Target, a nitroreductase from Actinomycetes: MPVISAQTFRKGAGMSTKDHPNNAPGIPMVYPTWFENFQVKYVNPALKPIARFLPGTGTIEHRGRTSGKPYKTIVTAYRNGNVLAVALGHGKTDWVKNVLAAGQADLHFARKVVHITNPRILPAGSDGTGLPWLVRLQLRRMAVLVSDIA

Starting minibinder: SEEDLSEILKSPSMRKFMKKKMKELMEALKEYHELDKKGGSEEEKKKVLKRIALYLLIIKFYMINLN

Every structure and every change in binding described here is a computed prediction that no measurement has confirmed.

## Design 1: Leu49

How would the binder mutation p.Leu49Phe change the interaction with the target?

Result: It is predicted to weaken it, so the starting sequence remains the baseline, the best design so far. Leu49, in the binder's third helix, rests against target Phe53 and Leu54. The mutant cannot be placed reliably on the target; perhaps a rigid ring fits this greasy patch poorly.

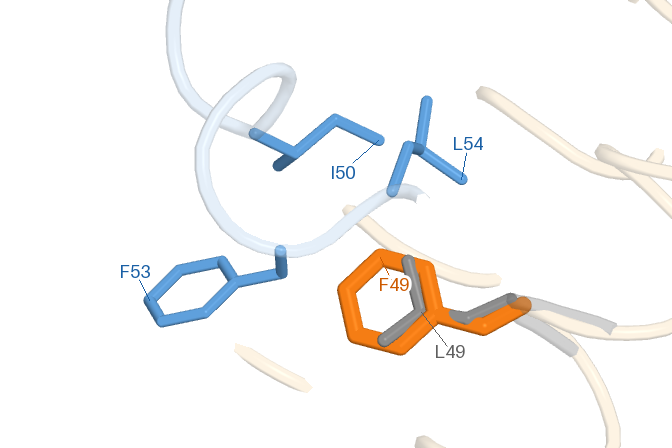
Close-up of p.Leu49Phe laid onto the baseline's pose, with the old side chain gray, the new one orange, and target Ile50, Phe53 and Leu54 blue. Throughout, dashed lines are the polar contacts of just the one model drawn; a bond that most other predictions lack is treated as absent in the text.

## Design 2: Leu25

What is the verdict on p.Leu25Phe?

Result: Predicted to be detrimental. Leu25, in the binder's second helix, meets target Val43. With phenylalanine, no dependable binding position emerges, which suggests that size and shape matter here as well as hydrophobicity.

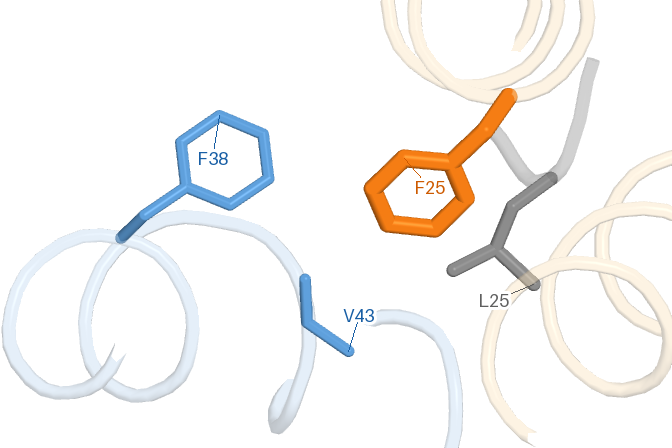
Close-up of p.Leu25Phe with target Phe38 and Val43.

## Design 3: Met22 and His33

Do p.Met22Ile and p.His33Met strengthen the binder's hold?

Result: No, predicted binding gets weaker. In helix 2, Met22 lies against target Trp34 and Phe38, while His33 touches target Pro49 and hydrogen-bonds to the backbone of target Ala46. Methionine cannot replace that bond, but the mutant's placement is uncertain and either change could be responsible.

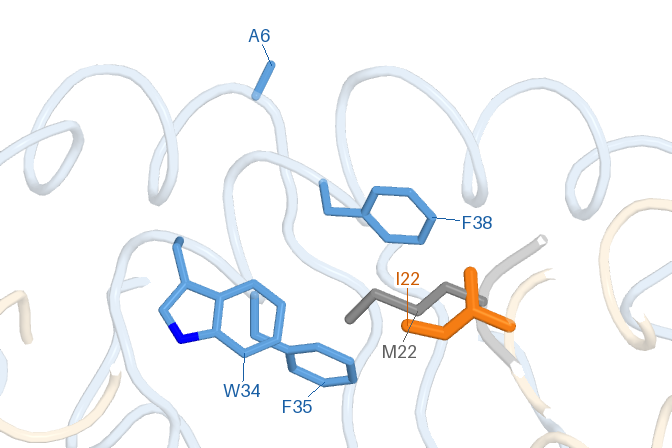
Close-up of p.Met22Ile with target Ala6, Trp34, Phe35 and Phe38.

## Design 4: Met63 and Asn67

Should we worry that p.Met63Glu and p.Asn67Thr might harm binding?

Result: Yes, binding is predicted to worsen. Met63, in helix 3, sits among target Tyr31, Pro32, Trp34 and Phe35, and the terminal Asn67 hydrogen-bonds to the backbone of target Val30. No reliable complex emerges. A charge among those rings is plausibly costly, although threonine may also contribute.

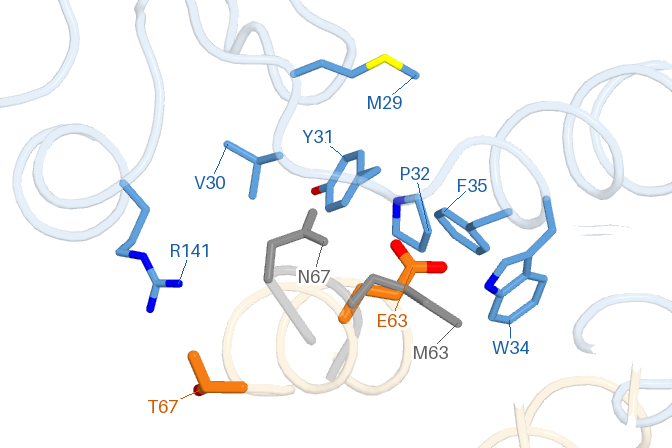
Close-up of p.Met63Glu and p.Asn67Thr laid onto the baseline's pose, with target Val30, Tyr31, Pro32, Trp34 and Phe35.

## Design 5: Met63 and Asn65

True or false: do p.Met63Phe and p.Asn65Asp strengthen binding?

Result: False; predicted binding is essentially unchanged, and the baseline stays. Phe63 keeps methionine's neighbors, while Asp65 grazes target Arg140 instead of Arg141. Binder Phe61 gains target Leu134 and Gln138, but binder Lys60 loses its hydrogen bond to target Thr76, and binder Ile64 leaves target Tyr31 and Arg141. These shifts may cancel.

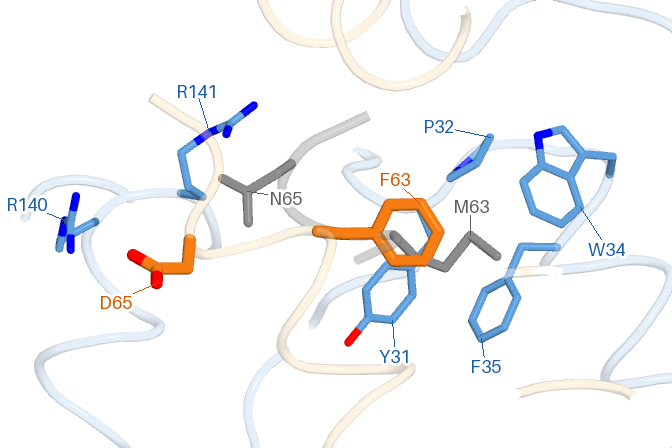
Close-up of p.Met63Phe and p.Asn65Asp with target Tyr31, Trp34, Phe35, Arg140 and Arg141.

## Design 6: Arg15

Will the target be bound less tightly after p.Arg15Pro?

Result: No, about equally tightly in the prediction. Neither side chain at this helix 2 position keeps hold of the target. Binder Ser1, Asp4 and Leu5 newly reach target Tyr42, Lys41 and Phe38, respectively, without evident benefit.

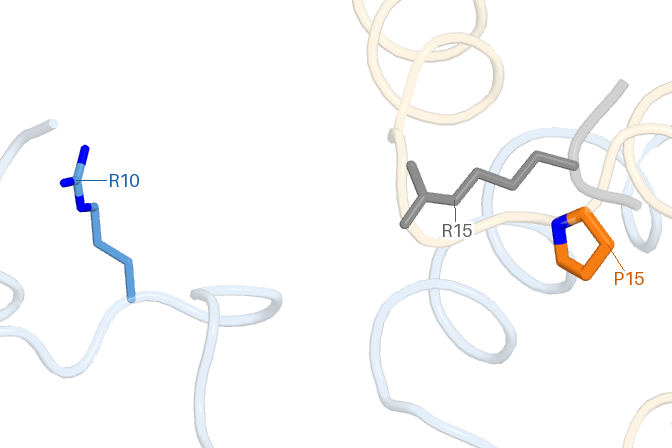
Close-up of p.Arg15Pro with target Arg10.

## Design 7: Leu25 and Leu49

How would p.Leu25Ala and p.Leu49Arg change the interaction?

Result: They are expected to weaken it, and the binder's placement becomes uncertain. Alanine shortens the side chain facing target Val43, and arginine brings charge to the one facing target Phe53 and Leu54. Their effects cannot be separated, but alongside designs 1 and 2, this suggests leucine suits both sites.

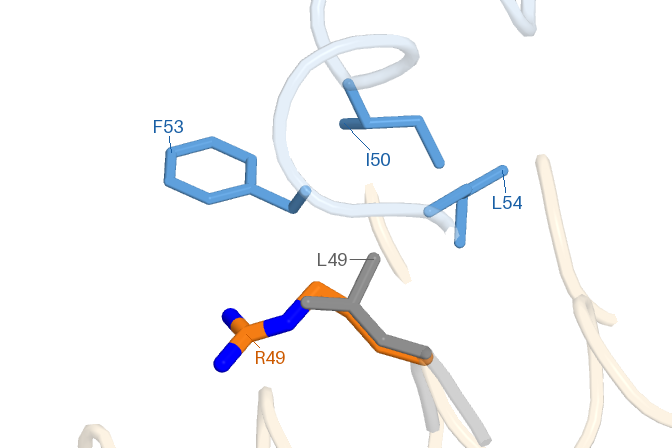
Close-up of p.Leu49Arg with target Ile50, Phe53 and Leu54.

## Design 8: Met26

What is the verdict on p.Met26Leu?

Result: Predicted to be beneficial, and this becomes the baseline. Both side chains reach from helix 2 to target Phe38, Tyr42 and Val43, so the contacts do not explain the gain. Leucine may fit more snugly, with less flexibility to lose on binding.

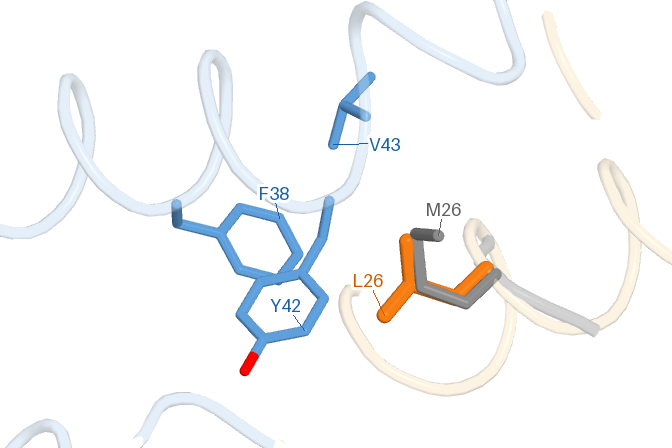
Close-up of p.Met26Leu with target Phe38, Tyr42 and Val43.

## Design 9: Leu26 and Tyr32

Do p.Leu26Trp and p.Tyr32Trp strengthen the binder's hold?

Result: No, predicted binding gets much weaker. Leu26 nestles against target Phe38, Tyr42 and Val43, and Tyr32, further along helix 2, against target Ile50. The mutant has no trustworthy placement. Either tryptophan, or both, may crowd the target.

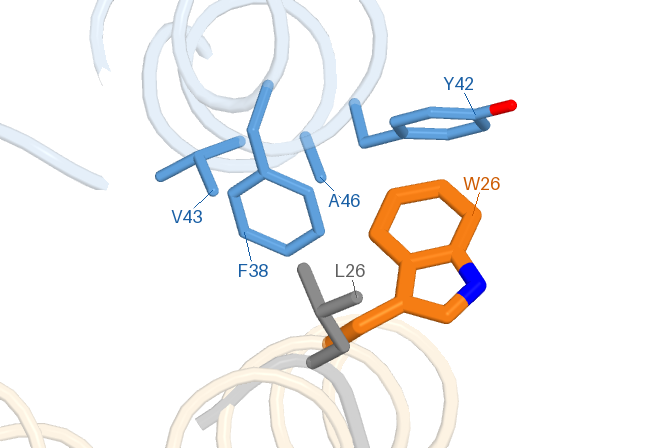
Close-up of p.Leu26Trp with target Phe38, Tyr42, Val43 and Ala46.

## Design 10: Phe61

Should we worry about p.Phe61Tyr?

Result: No, it seems to leave predicted binding alone, and the baseline stays. Phe61, in helix 3, touches target Leu137, whereas the more polar tyrosine finds no lasting partner. That contact appears dispensable.

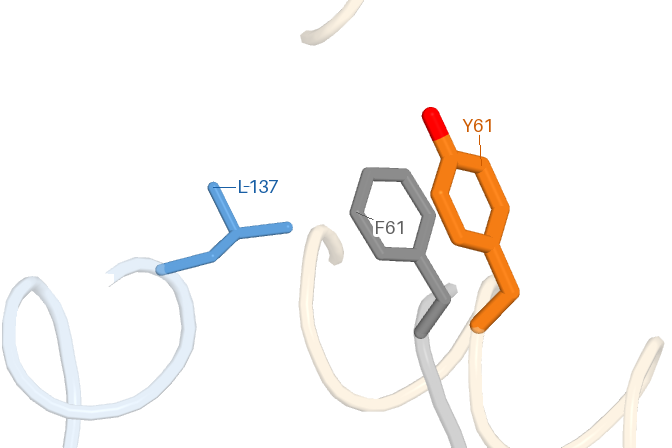
Close-up of p.Phe61Tyr with target Leu137.

## Design 11: Met63 and Leu66

True or false: do p.Met63Ala and p.Leu66Ile strengthen binding?

Result: True, predicted binding improves, and both join the baseline. Ala63 gives up target Tyr31 but keeps Pro32, Trp34 and Phe35. Where Leu66 only brushed target Pro32, Ile66 rests on target Trp34. Binder Leu25, Lys60 and Tyr62 also gain target Phe38, Phe35 and Trp34, respectively. Helix 3 may be settling closer, though neither mutation can be credited alone.

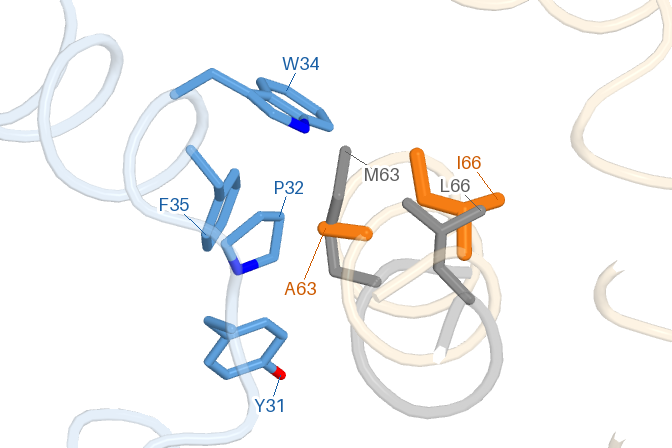
Close-up of p.Met63Ala and p.Leu66Ile with target Tyr31, Pro32, Trp34 and Phe35.

## Design 12: Leu29 and Ile64

Will the target be bound less tightly after p.Leu29Phe and p.Ile64Leu?

Result: Yes, less tightly in the prediction. In helix 2, Phe29 adds target Ile50 to leucine's partners Val43, Ala46 and Leu47. In helix 3, Leu64 keeps target Val30, Tyr31 and Arg141 and adds Met142. However, binder Leu25 loses target Val43, and binder His33 loses its bond to target Ala46, possibly outweighing those gains.

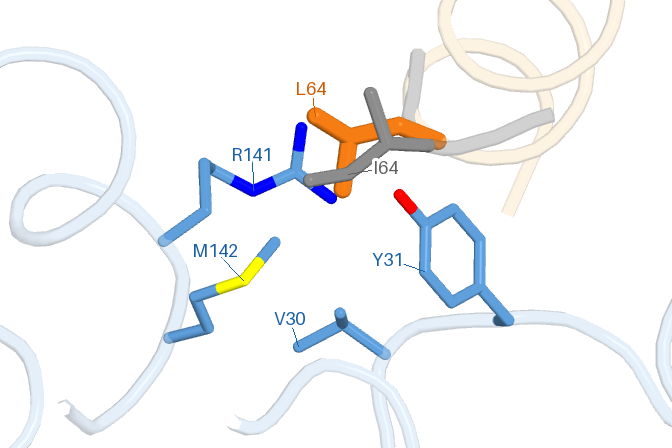
Close-up of p.Ile64Leu with target Val30, Tyr31, Arg141 and Met142.

## Design 13: Lys60 and Asn65

How would p.Lys60Trp and p.Asn65Gln change the interaction?

Result: They are predicted to weaken it greatly. Lys60 lies along target Phe35 and hydrogen-bonds to target Thr76. Trp60 abandons both for target Pro2, Tyr31, Gln138 and Met142, hydrogen-bonding to Tyr31. Position 65 only skims target Arg141 either way, so losing lysine's contacts is the likelier, though unproven, cause.

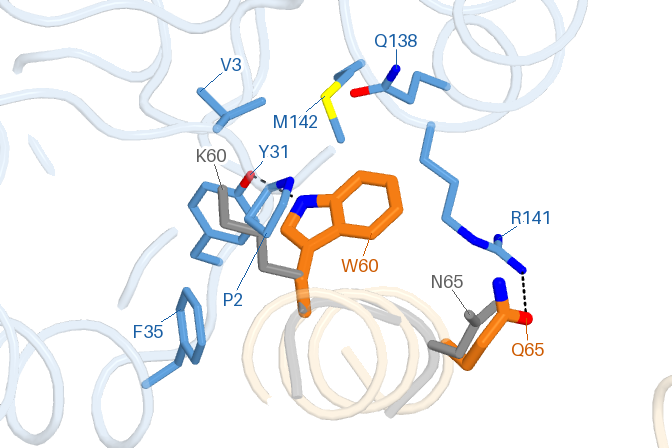
Close-up of p.Lys60Trp and p.Asn65Gln with target Pro2, Tyr31, Phe35, Gln138, Arg141 and Met142.

## Design 14: Leu29

What is the verdict on p.Leu29Phe alone?

Result: Predicted to be strongly detrimental. The ring again reaches target Ile50, while binder Leu25 loses target Val43 and binder His33 loses target Ala46 and Pro49. Its bulk probably pries helix 2 away. In design 12, p.Ile64Leu may have softened this penalty.

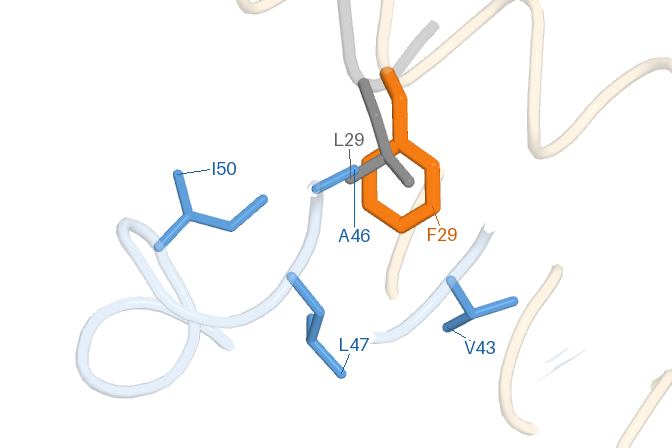
Close-up of p.Leu29Phe with target Val43, Ala46, Leu47 and Ile50.

## Design 15: Gly40

Does p.Gly40Ala strengthen the binder's hold?

Result: No, predicted binding stays roughly where it was, and the baseline is kept. Position 40 lies in a binder loop, where neither residue steadily engages the target.

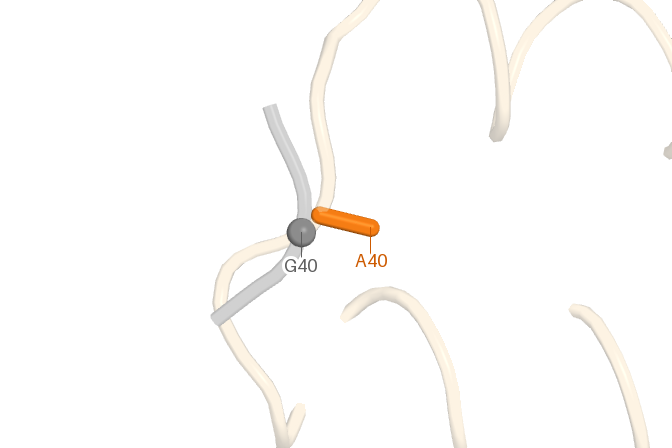
Close-up of p.Gly40Ala, with no target residue near enough to draw.

## Design 16: Leu56

Should we worry about p.Leu56Tyr?

Result: No, it is expected to enhance binding, and it joins the baseline. Leu56, in helix 3, makes only glancing contact with target Val43, Leu47 and Leu54. Tyrosine presses against target Phe35, Val43 and Leu47 and hydrogen-bonds to target Gln39. It seems to fill spare room while supplying a polar partner. Binder Glu27 also reaches target Met1.

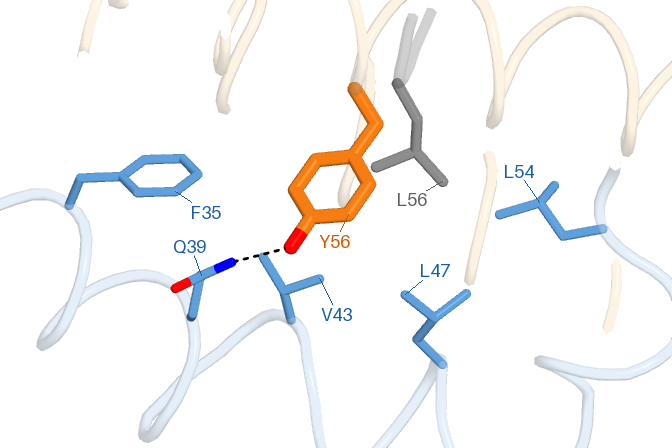
Close-up of p.Leu56Tyr with target Phe35, Gln39, Val43, Leu47 and Leu54.

## Design 17: Tyr62

True or false: does p.Tyr62His strengthen binding?

Result: False; predicted binding is essentially unchanged, so tyrosine stays. The smaller histidine loses target Trp34, and binder Tyr56 loses target Phe35. Hydrogen bonds gained between binder Lys60 and target Thr76, and between the backbone of binder Ile66 and target Trp34, may compensate.

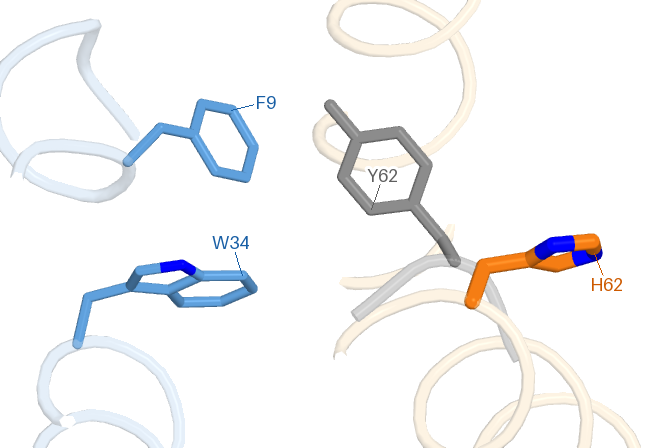
Close-up of p.Tyr62His with target Phe9 and Trp34.

## What the predictions favor

The best design is design 16, which carries p.Met26Leu, p.Leu56Tyr, p.Met63Ala and p.Leu66Ile. It is predicted to bind far better than the start, with a confidently modelled interface.

Final minibinder: SEEDLSEILKSPSMRKFMKKKMKELLEALKEYHELDKKGGSEEEKKKVLKRIALYYLIIKFYAININ

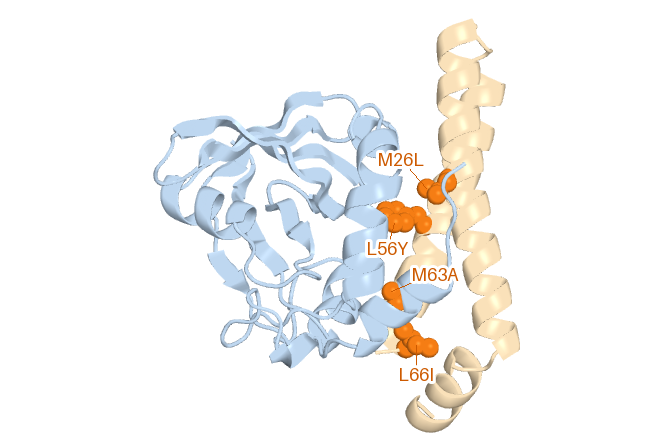
The final complex, with the target pale blue, the binder pale orange and side chains that differ from the start as orange spheres.

The predictions favor a closely fitted, mostly hydrophobic face against the target's stretch from Tyr31 to Leu54. In binder helix 2, that means leucines at 25, 26 and 29 covering target Phe38, Tyr42, Val43, Ala46 and Leu47. They are flanked by Met22 and by Tyr32 and His33, the last hydrogen-bonding to the target backbone.

In binder helix 3, the predictions favor Leu49 against target Phe53 and Leu54, tyrosine at 56 to reach target Gln39, and Lys60 beside target Phe35. Small Ala63 paired with Ile66 suits the area around target Trp34. Binder positions 15, 40, 61 and 62 appear more tolerant.

The predictions discourage phenylalanine at binder positions 25, 29 and 49. On evidence from paired mutations only, they also discourage tryptophan at 26, 32 or 60 and charge at 49 or 63. Extra bulk appears to help where the existing side chain falls short of the target, and to hurt where it displaces well-seated neighbors.